The target is an intein N-terminal splicing region from Bacteroidota.

Target sequence: MFHKTFENEILVEVQNGTVRKVSKIENYVDDPKRVHRKYGDTISKVLFNELSKLNWQNKKDFDCSEKYLVTIGKNGEVSKVNMPDYQTKEEIKRFWEPNEYKYCIKTVKKGLSDLKFDILRIKNKPVEESYYLDIWIEDNGKLENWTE

Starting binder: MKFLEDILEFLELLLEILKEIFRILRKLYRMLKKEFRKFKKRNEDSGDSDEEKEKKEEKKFENIISILYQMAEKVENMLKIVKDLKDKVEELLN

Structure prediction before any mutation:
């Protein structure tokens, strides 16, 4: 089990009660709600629009209700989207058809591609930022955003 | 004010627990849907099996999938209620 703690600019990673990694963070401020407070409604709207296109084209039921990890690059644009709950090919294969997995990630990334986010700065230097995007798509097509 | 802060901490914990339950249900739902697709493909490829037995097994899959989906909807409704309550407590603190 991995978890990360931030204390006095130091990231400590602990696995099974044992310190695995200690690294220095240059004044990193861990605010997981920073992106959601400003962009949460906009994110929900653009993803609803992008994901509802699927409902008209494919009645075979792509279900992109999932937790995603969204990485915002130093330029304020989304650079990566992945699903943190599935870290190995075996885990992905257990829960996902490959085409559905790939499609959901691509579609979420596409829906977010036109957004420009405020750049996170640590000591006035731009840094990458990641946040969790947790969405649920109901039977009626409505998108619920449960992001932190 | 300590009382409201304690309530807020409890609601945050409850919300995290409900989110984890929801994620587990979603994973189970996804896994079961995948097994159902395998079941249907295997029956199509065989082409010749006991039709009545296949219908019974298909109905069992559909019932279980429906129950998991309904459970996930109920947990989602609880999430909405807890989040609304948390937002109201935060307003009182600010």
């Amino acid at each position: 089990m991995f978890h990360k703690t931030f204390e006095n600019e130091i990231l400590v990673e602990v696995q099974n009660g044992t310190v695995r990694k200690v690294s220095k963070i240059e004044n990193y401020v861990d605010d997981p709600k920073r992106v959601h407070r400003k962009y949460g409604d906009t994110i929900s709207k653009v993803l609803f629009n992008e994901l509802s296109k699927l409902n008209w084209q494919n009645k075979k039921d792509f279900d992109c209700s999932e937790k995603y990890l969204v990485t915002i690059g130093k330029n304020g644009e989304v650079s990566k989207v992945n699903m943190p709950d599935y870290q190995t090919k075996e885990e992905i294969k257990r829960f996902w058809e490959p085409n559905e997995y790939k499609y959901c990630i691509k579609t979420v990334k596409k829906g977010l591609s036109d957004l420009k986010f405020d750049i996170l700065r640590i000591k006035n230097k731009p840094v990458e930022e990641s946040y969790y995007l947790d969405i649920w798509i109901e039977d009626n097509g409505k998108l619920e955003n449960w992001t932190e | 004010m300590k009382f409201l802060e304690d309530i807020l901490e409890f609601l945050e914990l409850l919300l995290e627990i409900l989110k984890e339950i929801f994620r587990i249900l979603r994973k189970l739902y996804r896994m079961l849907k995948k097994e159902f697709r395998k079941f249907k493909k295997r029956n199509e490829d065989s082409g010749d099996s006991d039709e009545e037995k296949e219908k019974k097994e298909e109905k069992k899959f559909e019932n279980i999938i429906s129950i998991l989906y309904q459970m996930a909807e109920k947990v989602e409704n609880m999430l909405k209620i807890v989040k609304d309550l948390k937002d109201k407590v935060e307003e009182l603190l600010n």

All the structures and binding effects here are model predictions, so experiments might show something different.

Introducing R30W, L79K and K86R into the starting binder, the first template, sharply lowered predicted binding. In the binder's first helix, Arg30 had hydrogen-bonded to the backbone of the target's Asp63 and Ser65 while resting against its Phe95 and Trp96. In the second helix, Leu79 had touched the target's Trp146, and Lys86 had no lasting contact. The model could not place this variant reliably, so its new contacts were unknown and no single swap could be blamed.

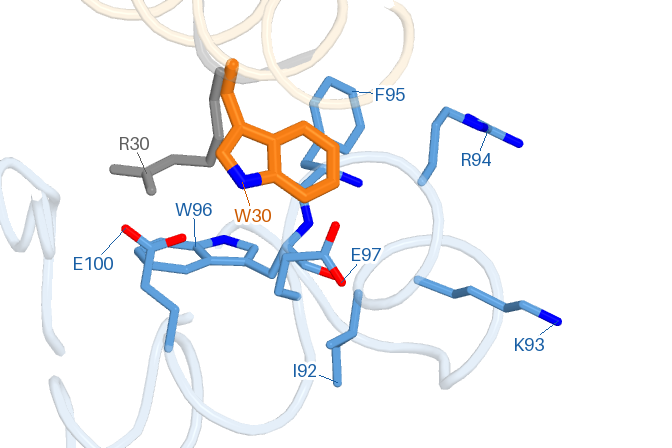
R30W laid onto the template's pose near the target's Phe95, Trp96 and Glu100, with the old side chain in gray, the new one in orange and target residues in blue. Throughout, dashed lines are the polar contacts of just the one model drawn; only those that persist from model to model count as bonds in the text.

By the model's reckoning, the R30I variant was a far weaker binder than the template. It too had no dependable placement on the target. Isoleucine is short and branched, and its side chain cannot donate hydrogen bonds, so it probably had no way to replace arginine's hold on the target backbone.

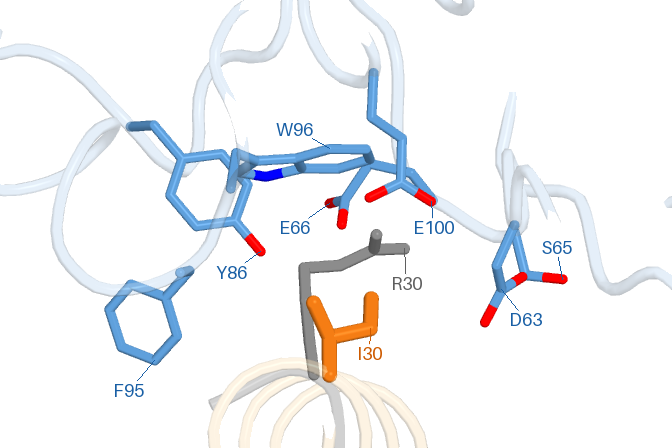
R30I laid onto the template's pose, beside the target's Asp63, Ser65, Phe95 and Trp96.

The R30Q variant was compared with the template, and its predicted binding was judged much worse. Again the model found no arrangement it could trust. Glutamine can donate hydrogen bonds, but it is shorter than arginine and uncharged, which suggested that polarity alone was not enough in this acidic part of the target.

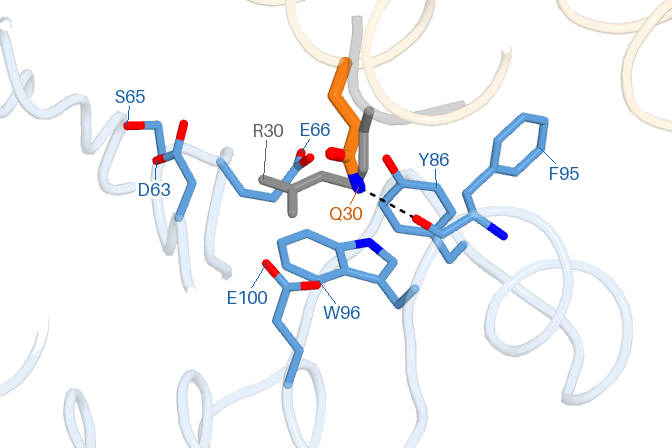
R30Q with the target's Asp63, Ser65, Glu66 and Glu100.

Making K19R, Y69K and E73K together greatly raised predicted binding, and this variant became the template. In the binder's second helix, Tyr69 had hydrogen-bonded to the target's Asp139, whereas Lys69 formed a salt bridge with Asp63 and lay against Trp136. Glu73 had made no regular contact, but Lys73 reached the target's Trp136 and paired with Glu138 and Glu144. Lysine plausibly suited both spots because its carbon chain can cover an aromatic ring while its charged tip meets an acid.

In the first helix, Arg19 did not hold the salt bridge that Lys19 had made with the target's Glu148. The binder's Arg23 moved from the target's Lys67 and Asp134 toward Asp85, and the binder's Tyr29 picked up the target's Asp63. The lysines looked like the likeliest source of the gain, though the swaps were not separated.

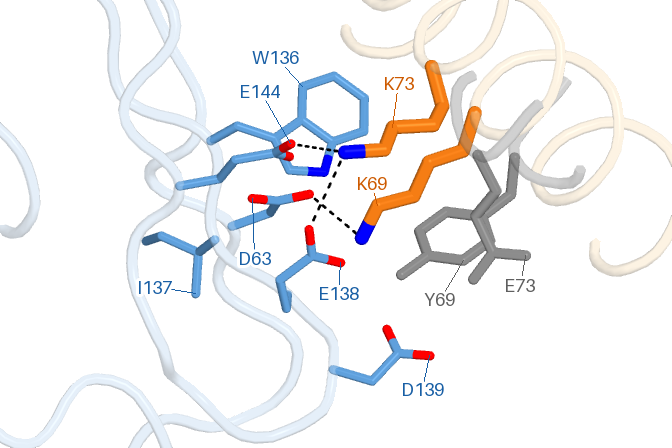
Y69K and E73K near the target's Asp63, Trp136, Glu138, Asp139 and Glu144.

The model rated the variant with R26I, K73F and E76K about as good a binder as the template, which stayed in place. The binder's Arg26 had formed salt bridges with the target's Glu66 and Asp134, while Ile26 leaned on Trp136 instead. Phe73 still touched that tryptophan but gave up the pairing with Glu138. At binder position 76, lysine turned a like-charge encounter with the target's Glu144 into a salt bridge. Gains and losses may have cancelled.

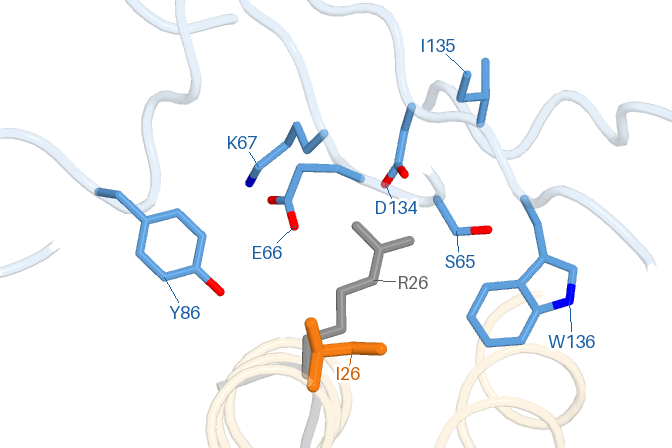
R26I among the target's Glu66, Asp134 and Trp136.

When D87Y was weighed against the template, its predicted binding came out roughly equivalent. Neither aspartate nor tyrosine at this spot in the binder's second helix made lasting contact with the target, so the ring apparently had nothing to work with. The swap was not kept.

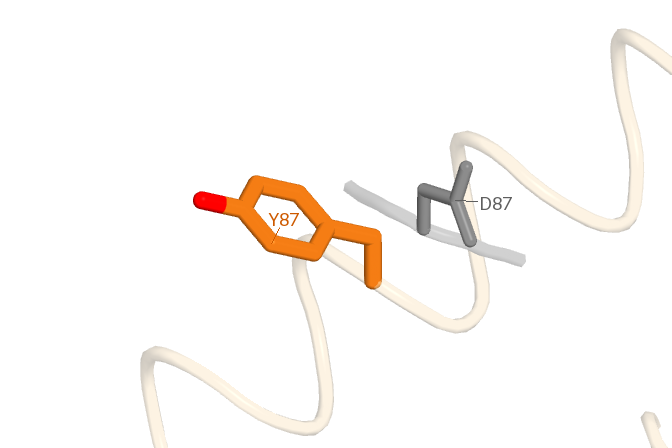
D87Y, with no target residue close enough to be drawn.

Introducing R30K lowered predicted binding. In the current template, Arg30 also formed salt bridges with the target's Glu66 and Glu100. Lys30 preserved the Glu66 bridge, the Ser65 backbone bond and the contact with Phe95 and Trp96, but lost the Asp63 backbone and Glu100. The charge was the same, so the likely difference was arginine's longer reach and its broad guanidinium group, which can serve several partners at once.

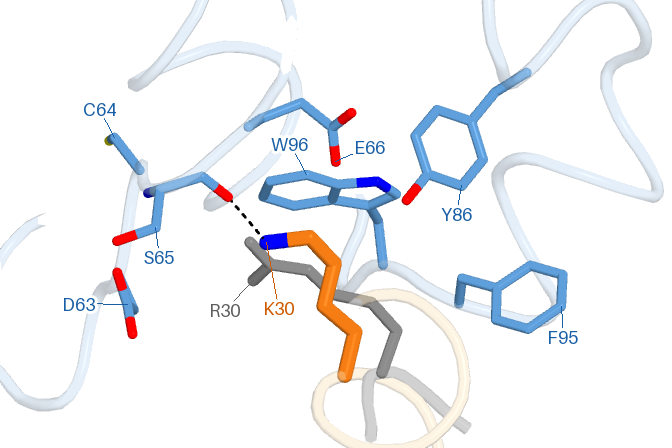
R30K beside the target's Asp63, Ser65, Glu66, Phe95 and Trp96.

In the model's estimate, the K27F variant was a weaker binder than the template. Lys27, in the binder's first helix, had lain along the target's Asp85, Tyr86 and Phe95 and hydrogen-bonded to the Asp85 backbone. Phe27 touched the same residues without that bond. Aromatic neighbours might seem to invite another ring, but this site appeared to prefer a flexible chain with a hydrogen-bonding tip.

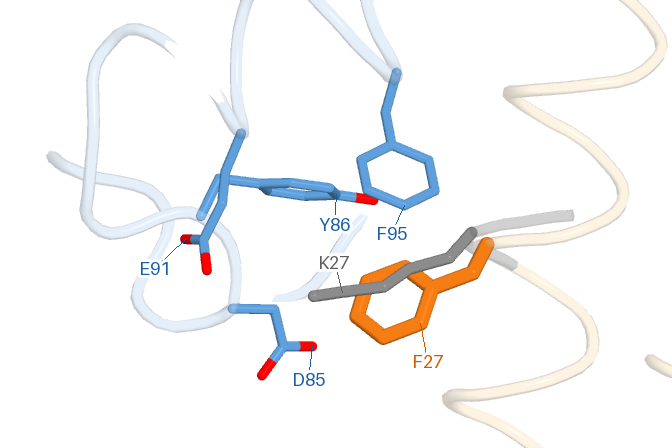
K27F with the target's Asp85, Tyr86 and Phe95.

The variant combining K27N, K34H and E76A was set against the template, and its computed binding was far worse. The binder's Asn27 hydrogen-bonded to the target's Tyr86 but lost Asp85. Lys34, further along the first helix, had bonded to the backbone of the target's Lys93 and Trp96, and His34 retained only the Lys93 bond. Ala76 still met the target's Trp146 but no longer Trp136. Each swap shortened a side chain, and their individual costs could not be told apart.

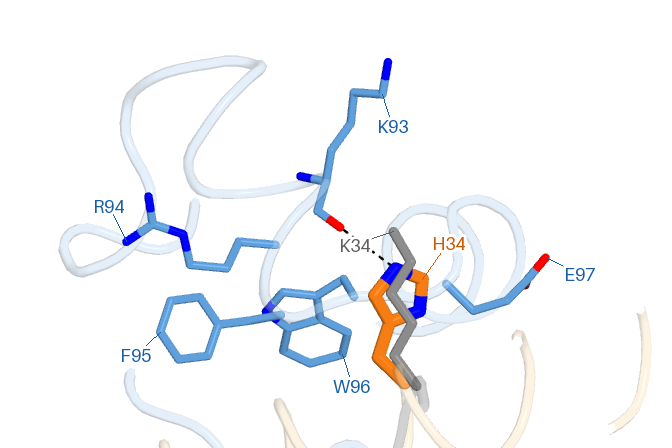
K34H next to the target's Lys93, Phe95, Trp96 and Glu97.

Swapping in E76M raised predicted binding, and the variant became the new template. The binder's Glu76 had sat against the target's Trp136 and Trp146 with its negative charge close to Glu144. Met76 fitted against all of these residues. The likely benefit was that methionine removed the repulsion while supplying a long, flexible, nonpolar chain for the rings. Elsewhere, the binder's Met31 gained a backbone hydrogen bond with the target's Phe95, and Arg19 settled against the target's Glu148.

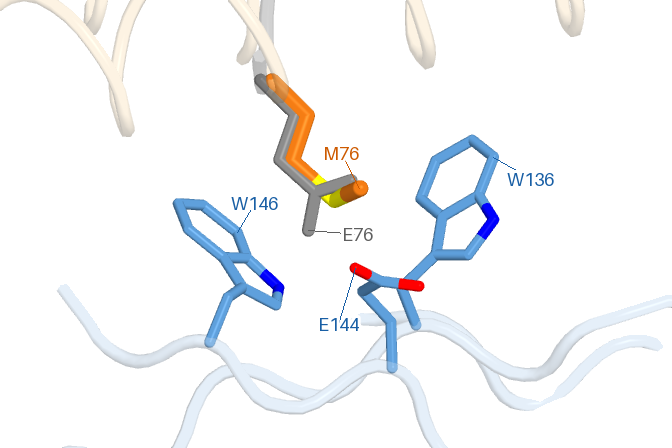
E76M with the target's Trp136, Glu144 and Trp146.

By the model's account, R30K on this new template again made a weaker binder. As before, Lys30 held the target's Ser65 and Glu66 but missed the Asp63 backbone and Glu100. The neighbouring Met31 also lost its backbone bond to the target's Phe95. The improvement in the second helix evidently had not relaxed the preference for arginine in the first.

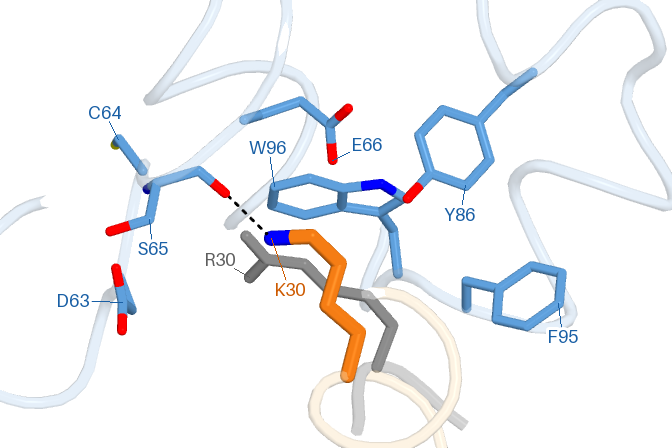
R30K near the target's Asp63, Ser65, Glu66 and Trp96.

The R23K variant was assessed against the template, and its modelled binding was about the same. Arg23, in the binder's first helix, had touched the target's Asp85 and formed a salt bridge with it, while Lys23 only touched it. That bridge seemed to contribute little, so the same exchange that hurt at position 30 was tolerated here. The template kept Arg23.

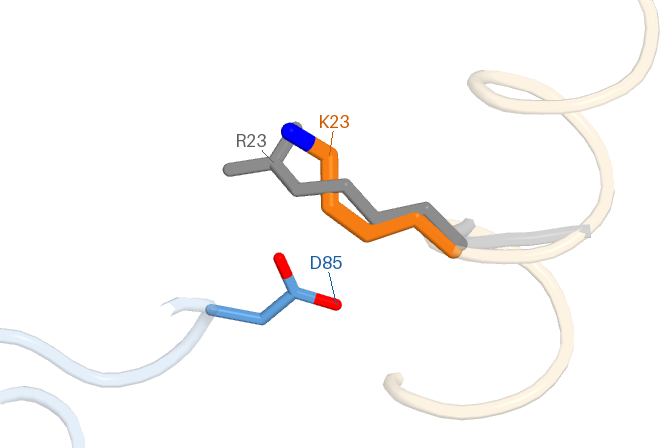
R23K beside the target's Asp85.

Introducing R30K, D87Y and E90D together reduced predicted binding. Binder positions 87 and 90 made no regular contact with the target before or after. Lys30 added a contact with the target's Tyr86 but once more lacked the Asp63 backbone bond and the Glu100 bridge. Since R30K alone had been harmful and D87Y alone neutral, the lysine was the probable cause.

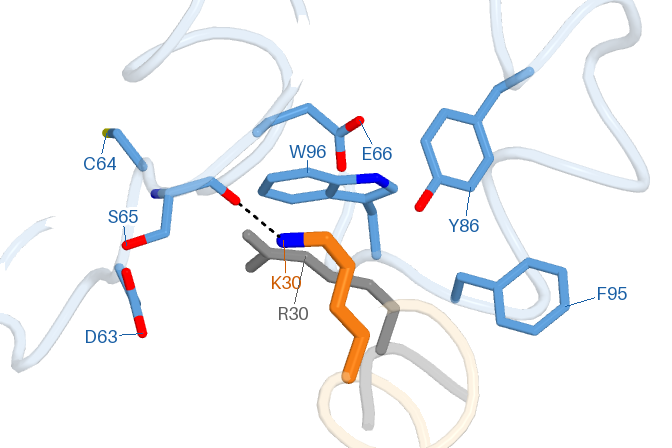
R30K among the target's Asp63, Ser65, Glu66, Tyr86 and Phe95.

As the model saw it, the variant with R26L, K33N and K34F was a much weaker binder than the template. All three swaps removed positive charge from the binder's first helix. Leu26 touched the target's Ser65, Glu66 and Trp136 but could not form arginine's salt bridges. Lys33 had bonded to the target's Asp61 backbone and paired with Glu100, whereas Asn33 held on to nothing. Phe34 rested against the target's Phe95, Trp96 and Glu97 without lysine's backbone bonds. An earlier variant had tolerated a nonpolar residue at 26, which cast suspicion on positions 33 and 34 without settling the matter.

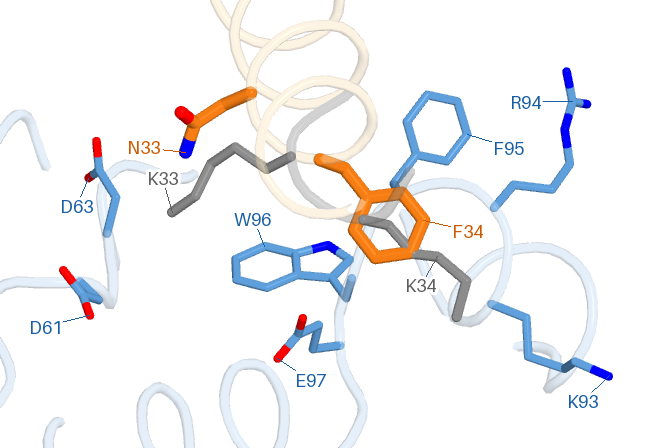
K34F and K33N near the target's Asp61, Lys93, Phe95, Trp96 and Glu97.

The K69S variant was compared with the template, and its predicted binding was judged far worse. The binder's Lys69 had paired with the target's Asp63 while lying against Trp136. Ser69 lost the salt bridge and only grazed the ring. In the other helix, Arg30 lost its bridge to the target's Glu100, and Met31 its backbone bond to Phe95. This lone swap suggested that Lys69 helped seat the binder as a whole.

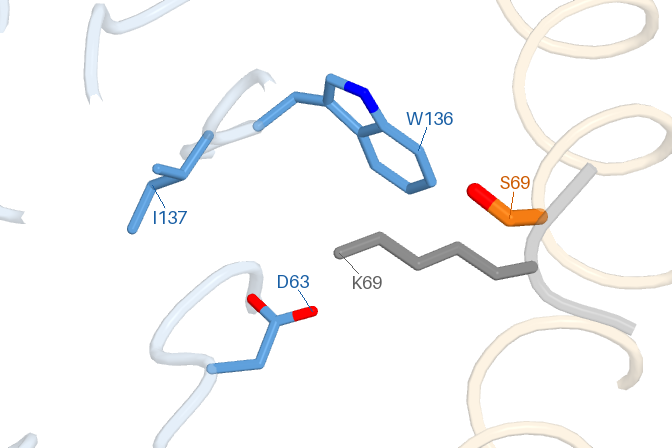
K69S with the target's Asp63, Trp136 and Ile137.

The best design overall carried K19R, Y69K, E73K and E76M, and was predicted to bind far better than the starting binder, with a confidently modelled interface.

Final binder: MKFLEDILEFLELLLEILREIFRILRKLYRMLKKEFRKFKKRNEDSGDSDEEKEKKEEKKFENIISILKQMAKKVMNMLKIVKDLKDKVEELLN

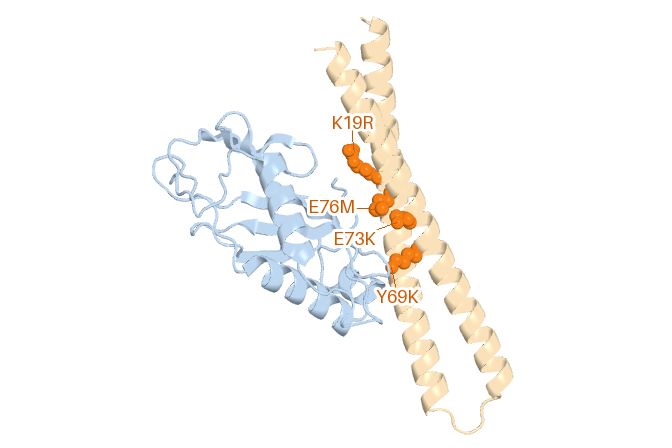
The whole final complex, with the target in pale blue, the binder in pale orange and the side chains that differ from the start as orange spheres.

For this target, the predictions favor long, positively charged side chains that can lie across aromatic rings and reach acids or backbone oxygens. In the binder's first helix, the clearest preference is arginine at 30, linking the target's Asp63, Ser65, Glu66 and Glu100 beside Phe95 and Trp96. Lysine is preferred over phenylalanine at 27, and Lys33 and Lys34 look worth keeping, though they were only changed in combinations.

In the second helix, the predictions favor lysine at 69, between the target's Asp63 and Trp136, and methionine at 76, against Trp136 and Trp146. Lysine at 73 fits near the target's Glu138, with less direct support. Binder position 23 accepts lysine or arginine, and tyrosine at 87 brings no expected gain. The changes to avoid are replacing Arg30, shrinking Lys69, placing an acid next to the target's Glu144, and trading backbone hydrogen bonds for aromatic bulk.